# Editing a nanobody against a glycine cleavage H protein

The target is a putative glycine cleavage system H protein from Aerococcaceae. The site we are looking at combines a stretch of strand with a neighbouring helix and loops.

Target sequence: MEKRIKNKLWITKESEQYTIGMSKELQDEIGEIGFAELAPVGKISAGSRLADLEASKMVVEIACPLSGSIVARNEETLDHPECLNEDESHKNWLVKLTAVDNQEFEACSPYEDSEKKDDNV

Starting nanobody: QVKLQESGGGLVQPGESLTLSCAVSVRIDHSSDLGWYRQAPGKQREMVASIIDDYILMYLDSVKGRFTVSRDNTKNTVKLQMNSLKPEDTAIYYCNAIINRRGRKYDYWGQGTQVTVSS

Computed backbone of the complex, before any changes:
């Protein structure tokens, strides 16, 4: 599965559904997350606020990297926002979108997350 | 010689507002990281508000909801709107820019502007 990155968020595509989540770089910058509020299900424009996160001593407002329609949100963040600090994509995802212009996805940069570590040699 | 020039500091009463402005002497674009830091006497400098890659806004928890950072790339300015000011907001406020030049990132700071909220 090919991952891309935009706005320090990883993005994957499966059929017509796009999943957006926390990159390692963003996790390292903001620290331990204690609260998350995600944009509501429905239409969202690129640049609109996707998530509000509260970490250690700071709060973070993250803009959505793609235009589309949010059809699912990581609801486990309500009780367990620390899942957004995990390495695994199935834990650190934020939303799933449909109705995305695939050209916007293909214009994003390639991304390799911590689940695919380089060899130490 | 990139220069960052802050303005808008001063003395105010608790609950009042101030707007800080920072003029950047070179073009800023969406790849620039821009922000405001503050330092009170005897304390370490701390990030107050930052705009990262034009898509991520970060705020110190104690100022969220009261402070708003914004940028105007056409005027090469960064602003900090400070509402509901408290005595603990008293500090020297510094503008910061991380600008991508010739494929490298360079870190620039203003000289600071004093904000004093009377107790």
């Amino acid at each position: 599965m090919e991952k891309r990155i935009k706005n320090k968020l990883w993005i994957t595509k499966e059929s017509e559904q796009y999943t957006i989540g926390m990159s390692k770089e963003l996790q390292d910058e903001i620290g331990e997350i204690g609260f998350a509020e995600l944009a509501p299900v429905g239409k969202i424009s690129a640049g609109s606020r996707l998530a509000d996160l509260e970490a250690s001593k700071m709060v973070v407002e993250i803009a959505c990297p793609l235009s589309g329609s949010i059809v699912a949100r990581n609801e486990e963040t309500l009780d367990h926002p620390e899942c957004l600090n995990e390495d695994e994509s199935h834990k650190n995802w934020l939303v799933k979108l449909t109705a995305v212009d695939n050209q916007e996805f293909e214009a994003c940069s390639p991304y390799e997350d911590s689940e695919k570590k380089d060899d130490n040699v | 010689q990139v220069k960052l020039q802050e303005s808008g500091g001063g003395l105010v009463q608790p609950g009042e507002s101030l707007t800080l402005s920072c003029a950047v002497s070179v073009r800023i674009d969406h790849s620039s990281d821009l922000g405001w830091y503050r330092q009170a006497p005897g304390k370490q400098r701390e990030m107050v508000a930052s705009i990262i890659d034009d898509y991520i806004l970060m705020y110190l928890d104690s100022v969220k909801g009261r402070f708003t950072v914004s940028r105007d790339n056409t005027k090469n300015t960064v602003k900090l709107q400070m509402n509901s000011l408290k005595p603990e907001d008293t500090a020297i406020y510094y503008c910061n820019a991380i600008i991508n030049r010739r494929g490298r990132k360079y870190d620039y700071w203003g000289q600071g502007t004093q904000v004093t909220v009377s107790s």

Structures and outcomes here are all computed rather than measured, with each effect drawn from a comparison of predicted interfaces. Numbering runs sequentially along each chain and follows no antibody scheme.

At the start, the binder's Y55, L57 and Y59 in CDR2 and D61 in the framework form backbone hydrogen bonds with the target's A63, E61, V59 and K57, respectively. Each mutant is made from, and compared with, the best design so far, which we call the incumbent.

## I52V+Y55A+L57I

I52V+Y55A+L57I is predicted to bind far more tightly. On the binder, V52 rests against target K8, where I52 only grazed K8 and E29. A55 and I57 keep their backbone bonds but give up packing on target A63 and E61, and A55 still touches target N7. Less bulk may let the backbones pair more comfortably, though this mutant cannot tell us which edit matters. All three carry forward.

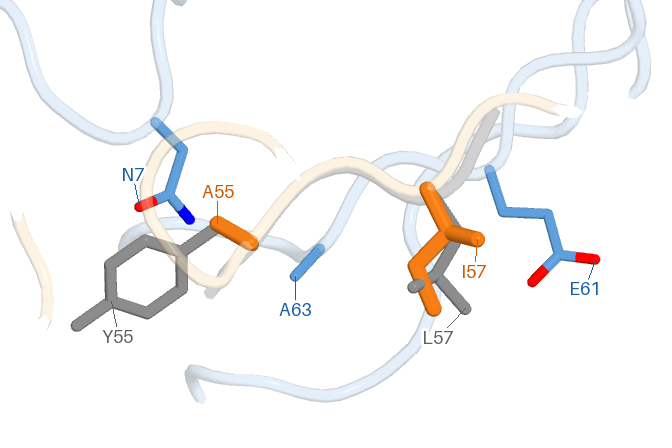
Binder edits Y55A+L57I beside target N7, E61 and A63, with old side chains in gray, new ones in orange and target residues in blue. Here and below, any dashes link polar atoms that lie close in one sampled model; some don't hold up in repeat predictions, and the text doesn't count them.

## Y59M

Y59M brings a predicted gain and joins the incumbent. Before and after, binder residue 59 makes the same backbone hydrogen bond with target V59, so the contacts do not explain the difference. Perhaps a flexible methionine is easier to accommodate here than a ring.

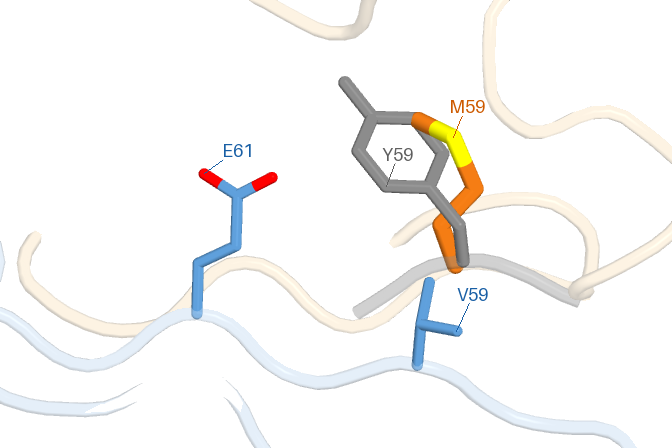
Binder edit Y59M with target V59 and E61.

## D33A+M58I+K105E

D33A+M58I+K105E comes out far behind in the prediction. In the incumbent, binder M58 reaches target E29 and I30 on the helix as well as target M58 and V60 on the strand; isoleucine reaches only the strand. Binder K105's salt bridge to target E25 also disappears. The edits do remove like-charge pairings with target E29 and K8, but the losses apparently outweigh that relief.

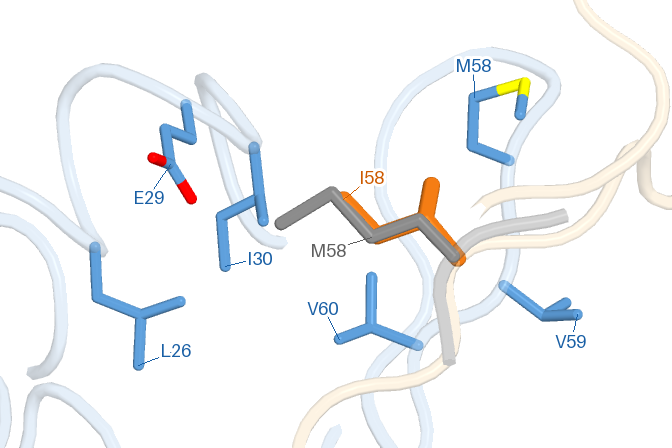
Binder edit M58I among target L26, E29, I30, M58, V59 and V60.

## H30T

H30T is predicted to bind about as well as the incumbent. Neither histidine nor threonine at this CDR1 position makes a lasting contact with the target, which fits the result. The incumbent keeps H30.

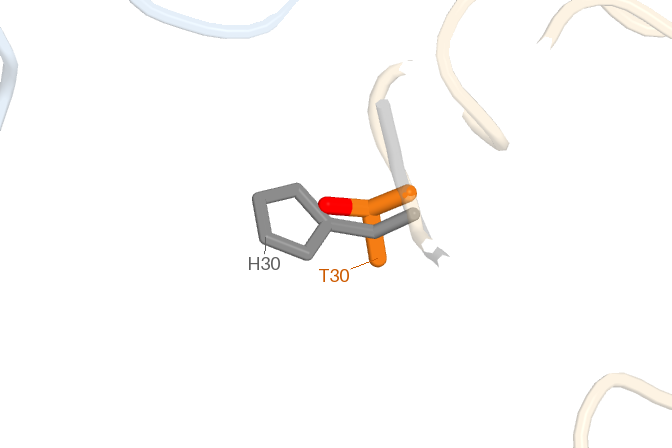
Binder edit H30T, with no target residue near enough to draw.

## D53Y+A55P+I57W

D53Y+A55P+I57W is expected to be a much weaker binder. It cannot be placed reliably on the target, so we can only reason from the old contacts. Tyrosine lacks the charge for binder D53's salt bridge to target K8, while proline and tryptophan may disturb backbone pairing with target A63 and E61.

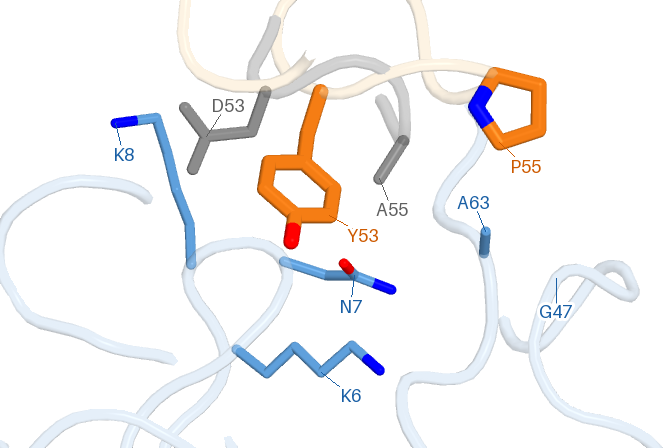
Binder edits D53Y+A55P laid onto the incumbent's pose, near target K6, N7, K8, G47 and A63.

## A55S

With A55S, the nanobody is predicted to bind worse. Serine keeps both the packing on target N7 and the backbone bond to target A63, so no lost contact accounts for this. One possibility is that even a hydroxyl adds unwelcome bulk or polarity here.

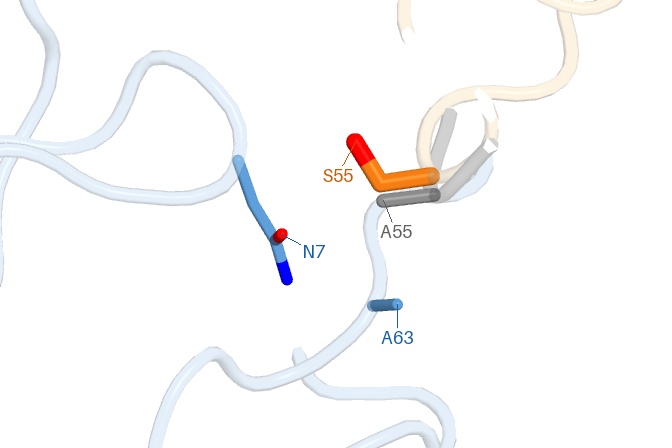
Binder edit A55S next to target N7 and A63.

## D54G

D54G gives a large predicted loss. Binder D54 has no persistent contact with the target, yet the mutant lacks a dependable binding arrangement. Glycine gives a backbone extra freedom, so aspartate may be helping to shape CDR2 for its neighbours. A residue can matter without touching the target.

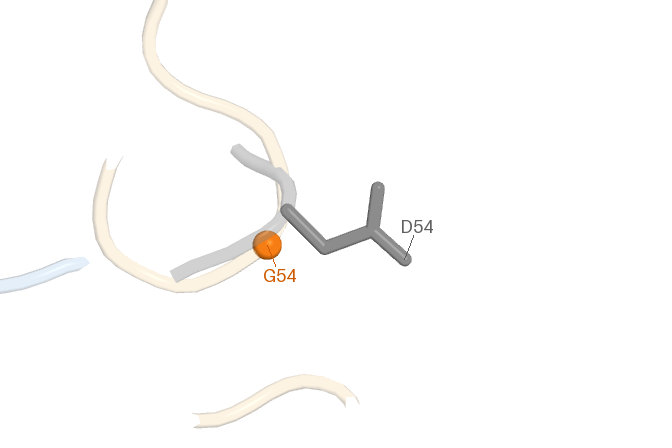
Binder edit D54G laid onto the incumbent's pose, with no target residue close enough to show.

## A55F

A55F is predicted to bind much more weakly. The ring still meets target N7 and adds packing on G47 and A63, but the backbone bond to A63 is gone. Binder D53 also loses its packing and salt bridge with target K8. Binder D33 takes up a bridge to that lysine while approaching the like-charged target E25, and binder D61 gains contact with target V59. The ring seems to make room for itself by shifting the interface.

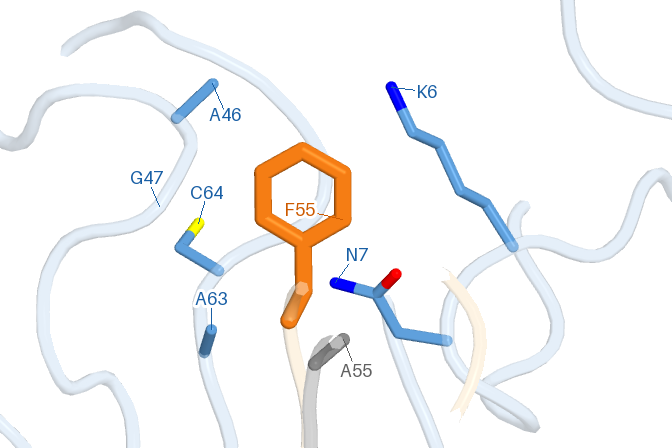
Binder edit A55F with target K6, N7, A46, G47, A63 and C64.

## A55Y

A55Y, which restores the starting residue, falls far behind in the prediction. Where alanine touched target N7 and bonded to A63, we now have no trustworthy placement to inspect. This reversal suggests that Y55A contributed to the first mutant's gain, although the surrounding sequence has since changed.

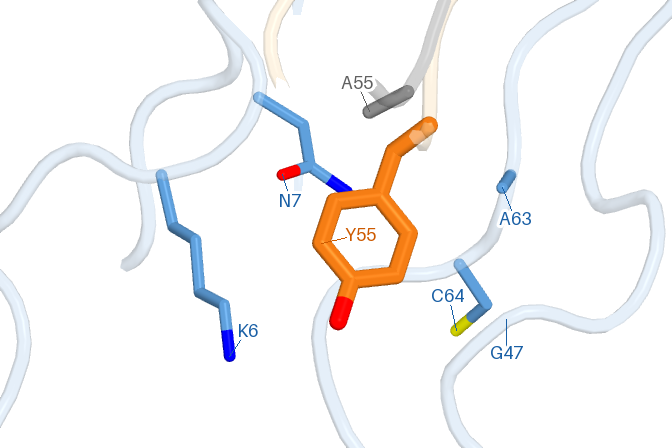
Binder edit A55Y with target K6, N7, G47, A63 and C64.

## M59F

M59F is expected to be a weaker binder. Phenylalanine preserves the backbone bond to target V59 and even adds packing against it, so the contacts offer no clear reason. Both aromatic residues tried at binder position 59 trail methionine, which suggests that flexibility or shape counts for more than added contact.

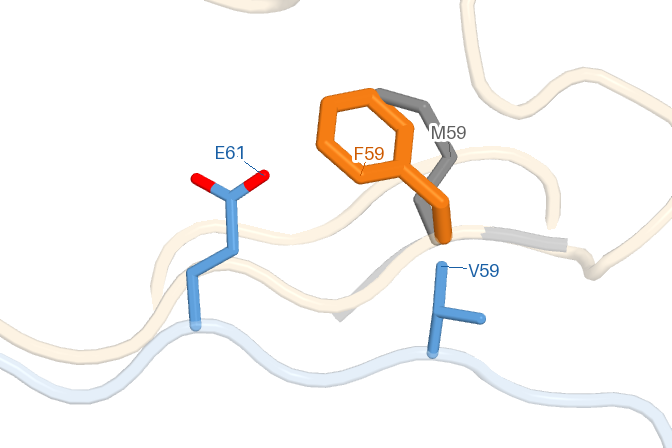
Binder edit M59F beside target V59 and E61.

## V52I+D53Y+I56L

For V52I+D53Y+I56L, the predicted loss is large, and no convincing complex emerges. In the incumbent, all three binder residues lie against target K8, with D53 supplying the salt bridge and I56 also touching target I62. Reshaping this cluster plausibly spoils the fit around the lysine, but we cannot divide the blame.

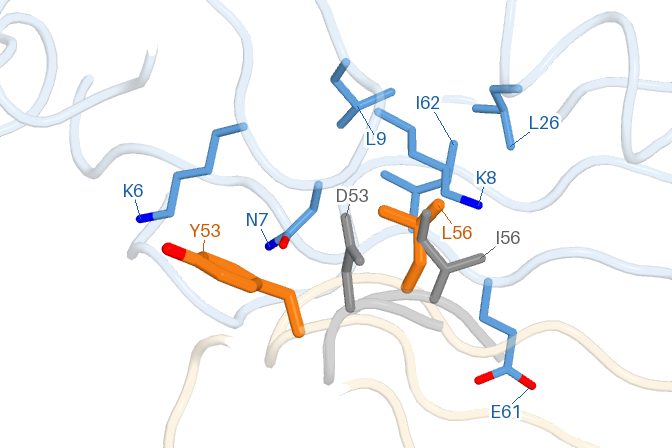
Binder edits D53Y+I56L among target residues including N7, K8, L26 and I62.

## A55P+I57N+M59L

A55P+I57N+M59L is predicted to bind far worse, and its position on the target is uncertain. The replaced binder residues made backbone bonds to target A63, E61 and V59. Proline has no amide hydrogen to donate, and asparagine favors strands less than isoleucine does, so disrupted pairing is a reasonable guess.

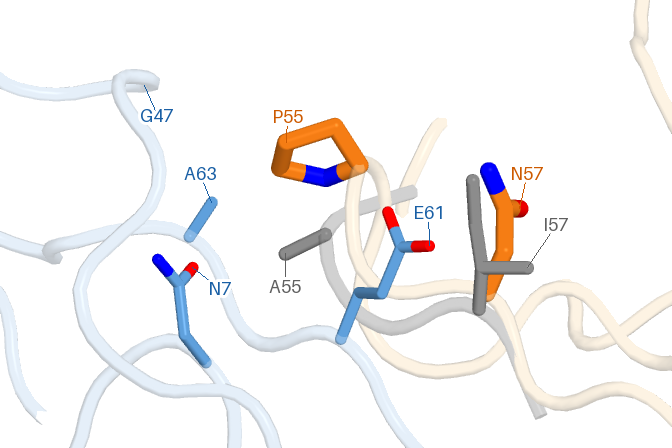
Binder edits A55P+I57N laid onto the incumbent's pose, with target N7, G47, E61 and A63.

## D53N

D53N comes out behind in the prediction. Asparagine is nearly the same size as aspartate but neutral, making this a fairly clean test of charge. The salt bridge to target K8 vanishes and the packing fades to a glancing touch, suggesting that the negative charge holds the pair together.

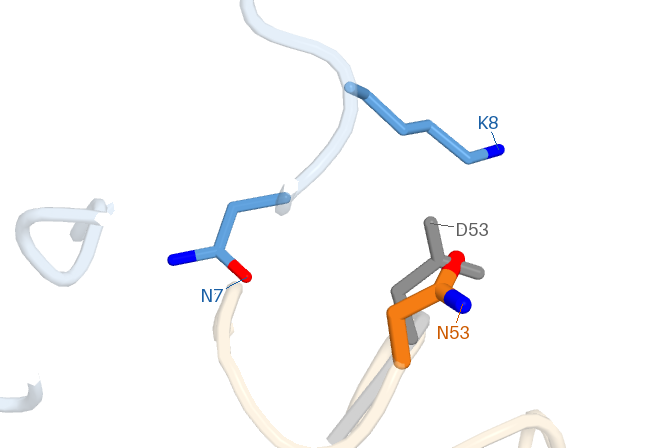
Binder edit D53N near target N7 and K8.

## D53Y

On its own, D53Y is expected to make a much weaker binder. Tyrosine lies against target N7 and K8 but forms no salt bridge. The loss exceeds that of D53N, so bulk probably adds to the cost of the missing charge. This edit may also explain part of the losses in the earlier combinations containing it.

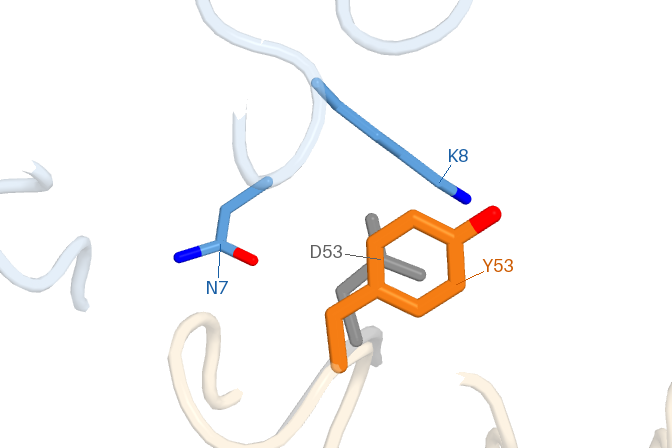
Binder edit D53Y near target N7 and K8.

## I56L+I57L+M58I

I56L+I57L+M58I is predicted to bind far more weakly. Binder L56 keeps target K8 but trades I62 for N7 and L26, and binder I58 loses target E29. Binder L57 retains its backbone bond and adds packing on target E61, while binder D61 picks up target V59. All three edited positions stay hydrophobic, so shape appears to matter, though no single edit is isolated.

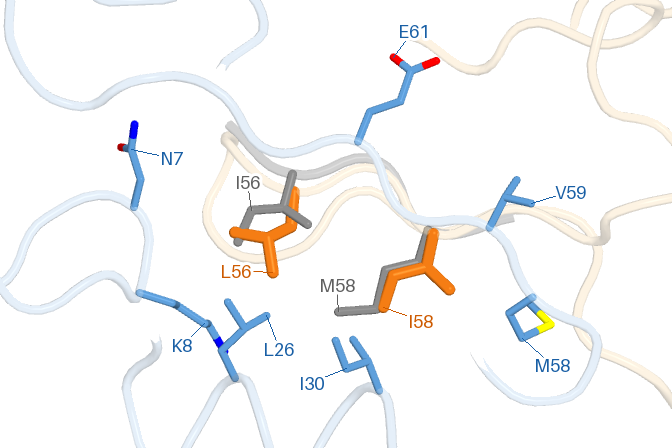
Binder edits I56L+M58I with target N7, K8, L26, I30, M58, V59 and E61.

## M58Y

M58Y produces a large predicted loss and leaves no reliable bound arrangement. The binder's methionine spanned target E29, I30, M58 and V60. A slender, flexible chain probably suits this space between helix and strand better than a rigid ring, an idea consistent with isoleucine's shorter reach there.

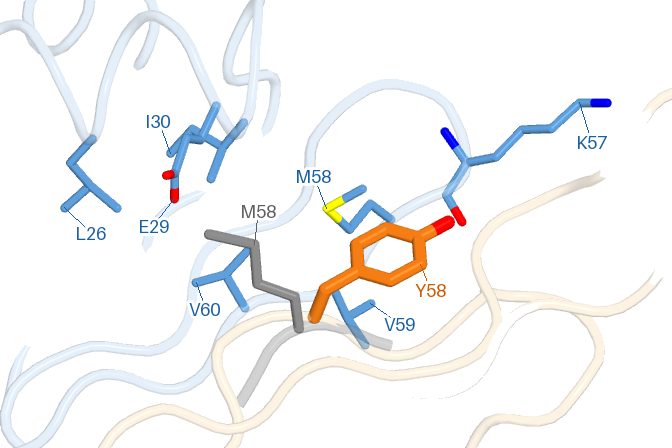
Binder edit M58Y laid onto the incumbent's pose, among target residues including E29, I30, M58 and V60.

## R101I

R101I leaves predicted binding essentially unchanged. Swapping a charged side chain for a hydrophobic one is chemically drastic, but this CDR3 position has no regular partner on the target in either form. The edit is not carried forward.

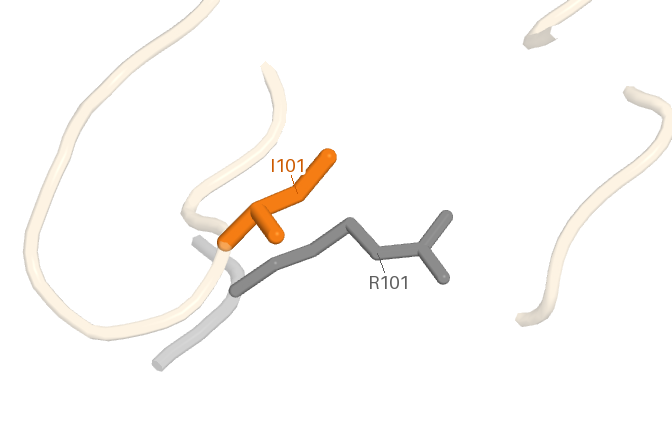
Binder edit R101I, with no target residue within drawing range.

## D53T+I57L+K105G

D53T+I57L+K105G is predicted to bind much worse. Binder T53 touches target K8 without a salt bridge, G105 gives up the bridge to target E25, and binder I56 moves from target K8 to L26. In return, binder D33 bridges to target K8, and binder L57 and L60 add packing on target E61 and M58, respectively. Losing both original bridges is a plausible cause, though the edits' effects cannot be separated.

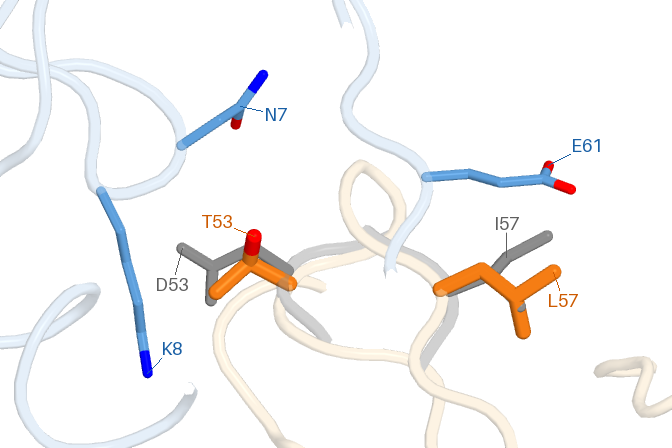
Binder edits D53T+I57L with target N7, K8 and E61.

## The design with I52V+Y55A+L57I+Y59M

The best design overall carries I52V+Y55A+L57I+Y59M. It is predicted to bind far more tightly than the starting nanobody, with moderate confidence in its modelled interface.

Final sequence: QVKLQESGGGLVQPGESLTLSCAVSVRIDHSSDLGWYRQAPGKQREMVASIVDDAIIMMLDSVKGRFTVSRDNTKNTVKLQMNSLKPEDTAIYYCNAIINRRGRKYDYWGQGTQVTVSS

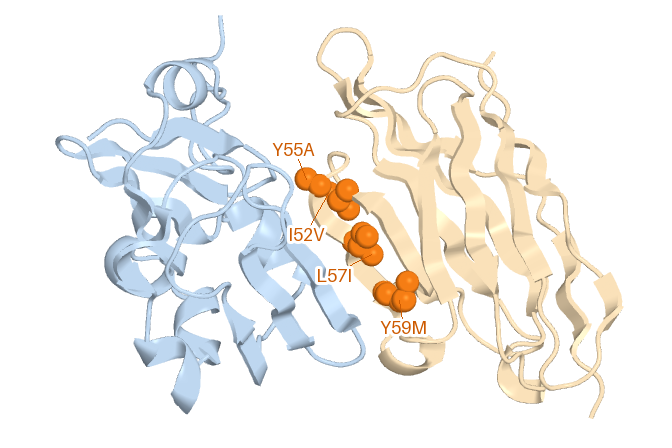
The whole final complex, with the target in pale blue, the binder in pale orange and side chains that differ from the start as orange spheres.

So what does this target want? The predictions favor backbone pairing along its strand and adjoining loop, from binder positions 55, 57, 59 and 61 to target A63, E61, V59 and K57. On the binder, they prefer a small, nonpolar alanine at 55 and methionine over an aromatic ring at 59. V52 and I57 belong to the favored combination, though neither is tested alone.

Beside that pairing, they favor a negative charge at binder 53 for target K8, and a flexible methionine at binder 58 to span helix and strand. Binder I56, against target K8 and I62, and binder K105, bridging to target E25, also look worth keeping, on evidence from combined edits only.

The predictions argue against rings at binder 53, 55, 58 and 59, serine at 55, glycine at 54, and trading a backbone bond or salt bridge for extra packing.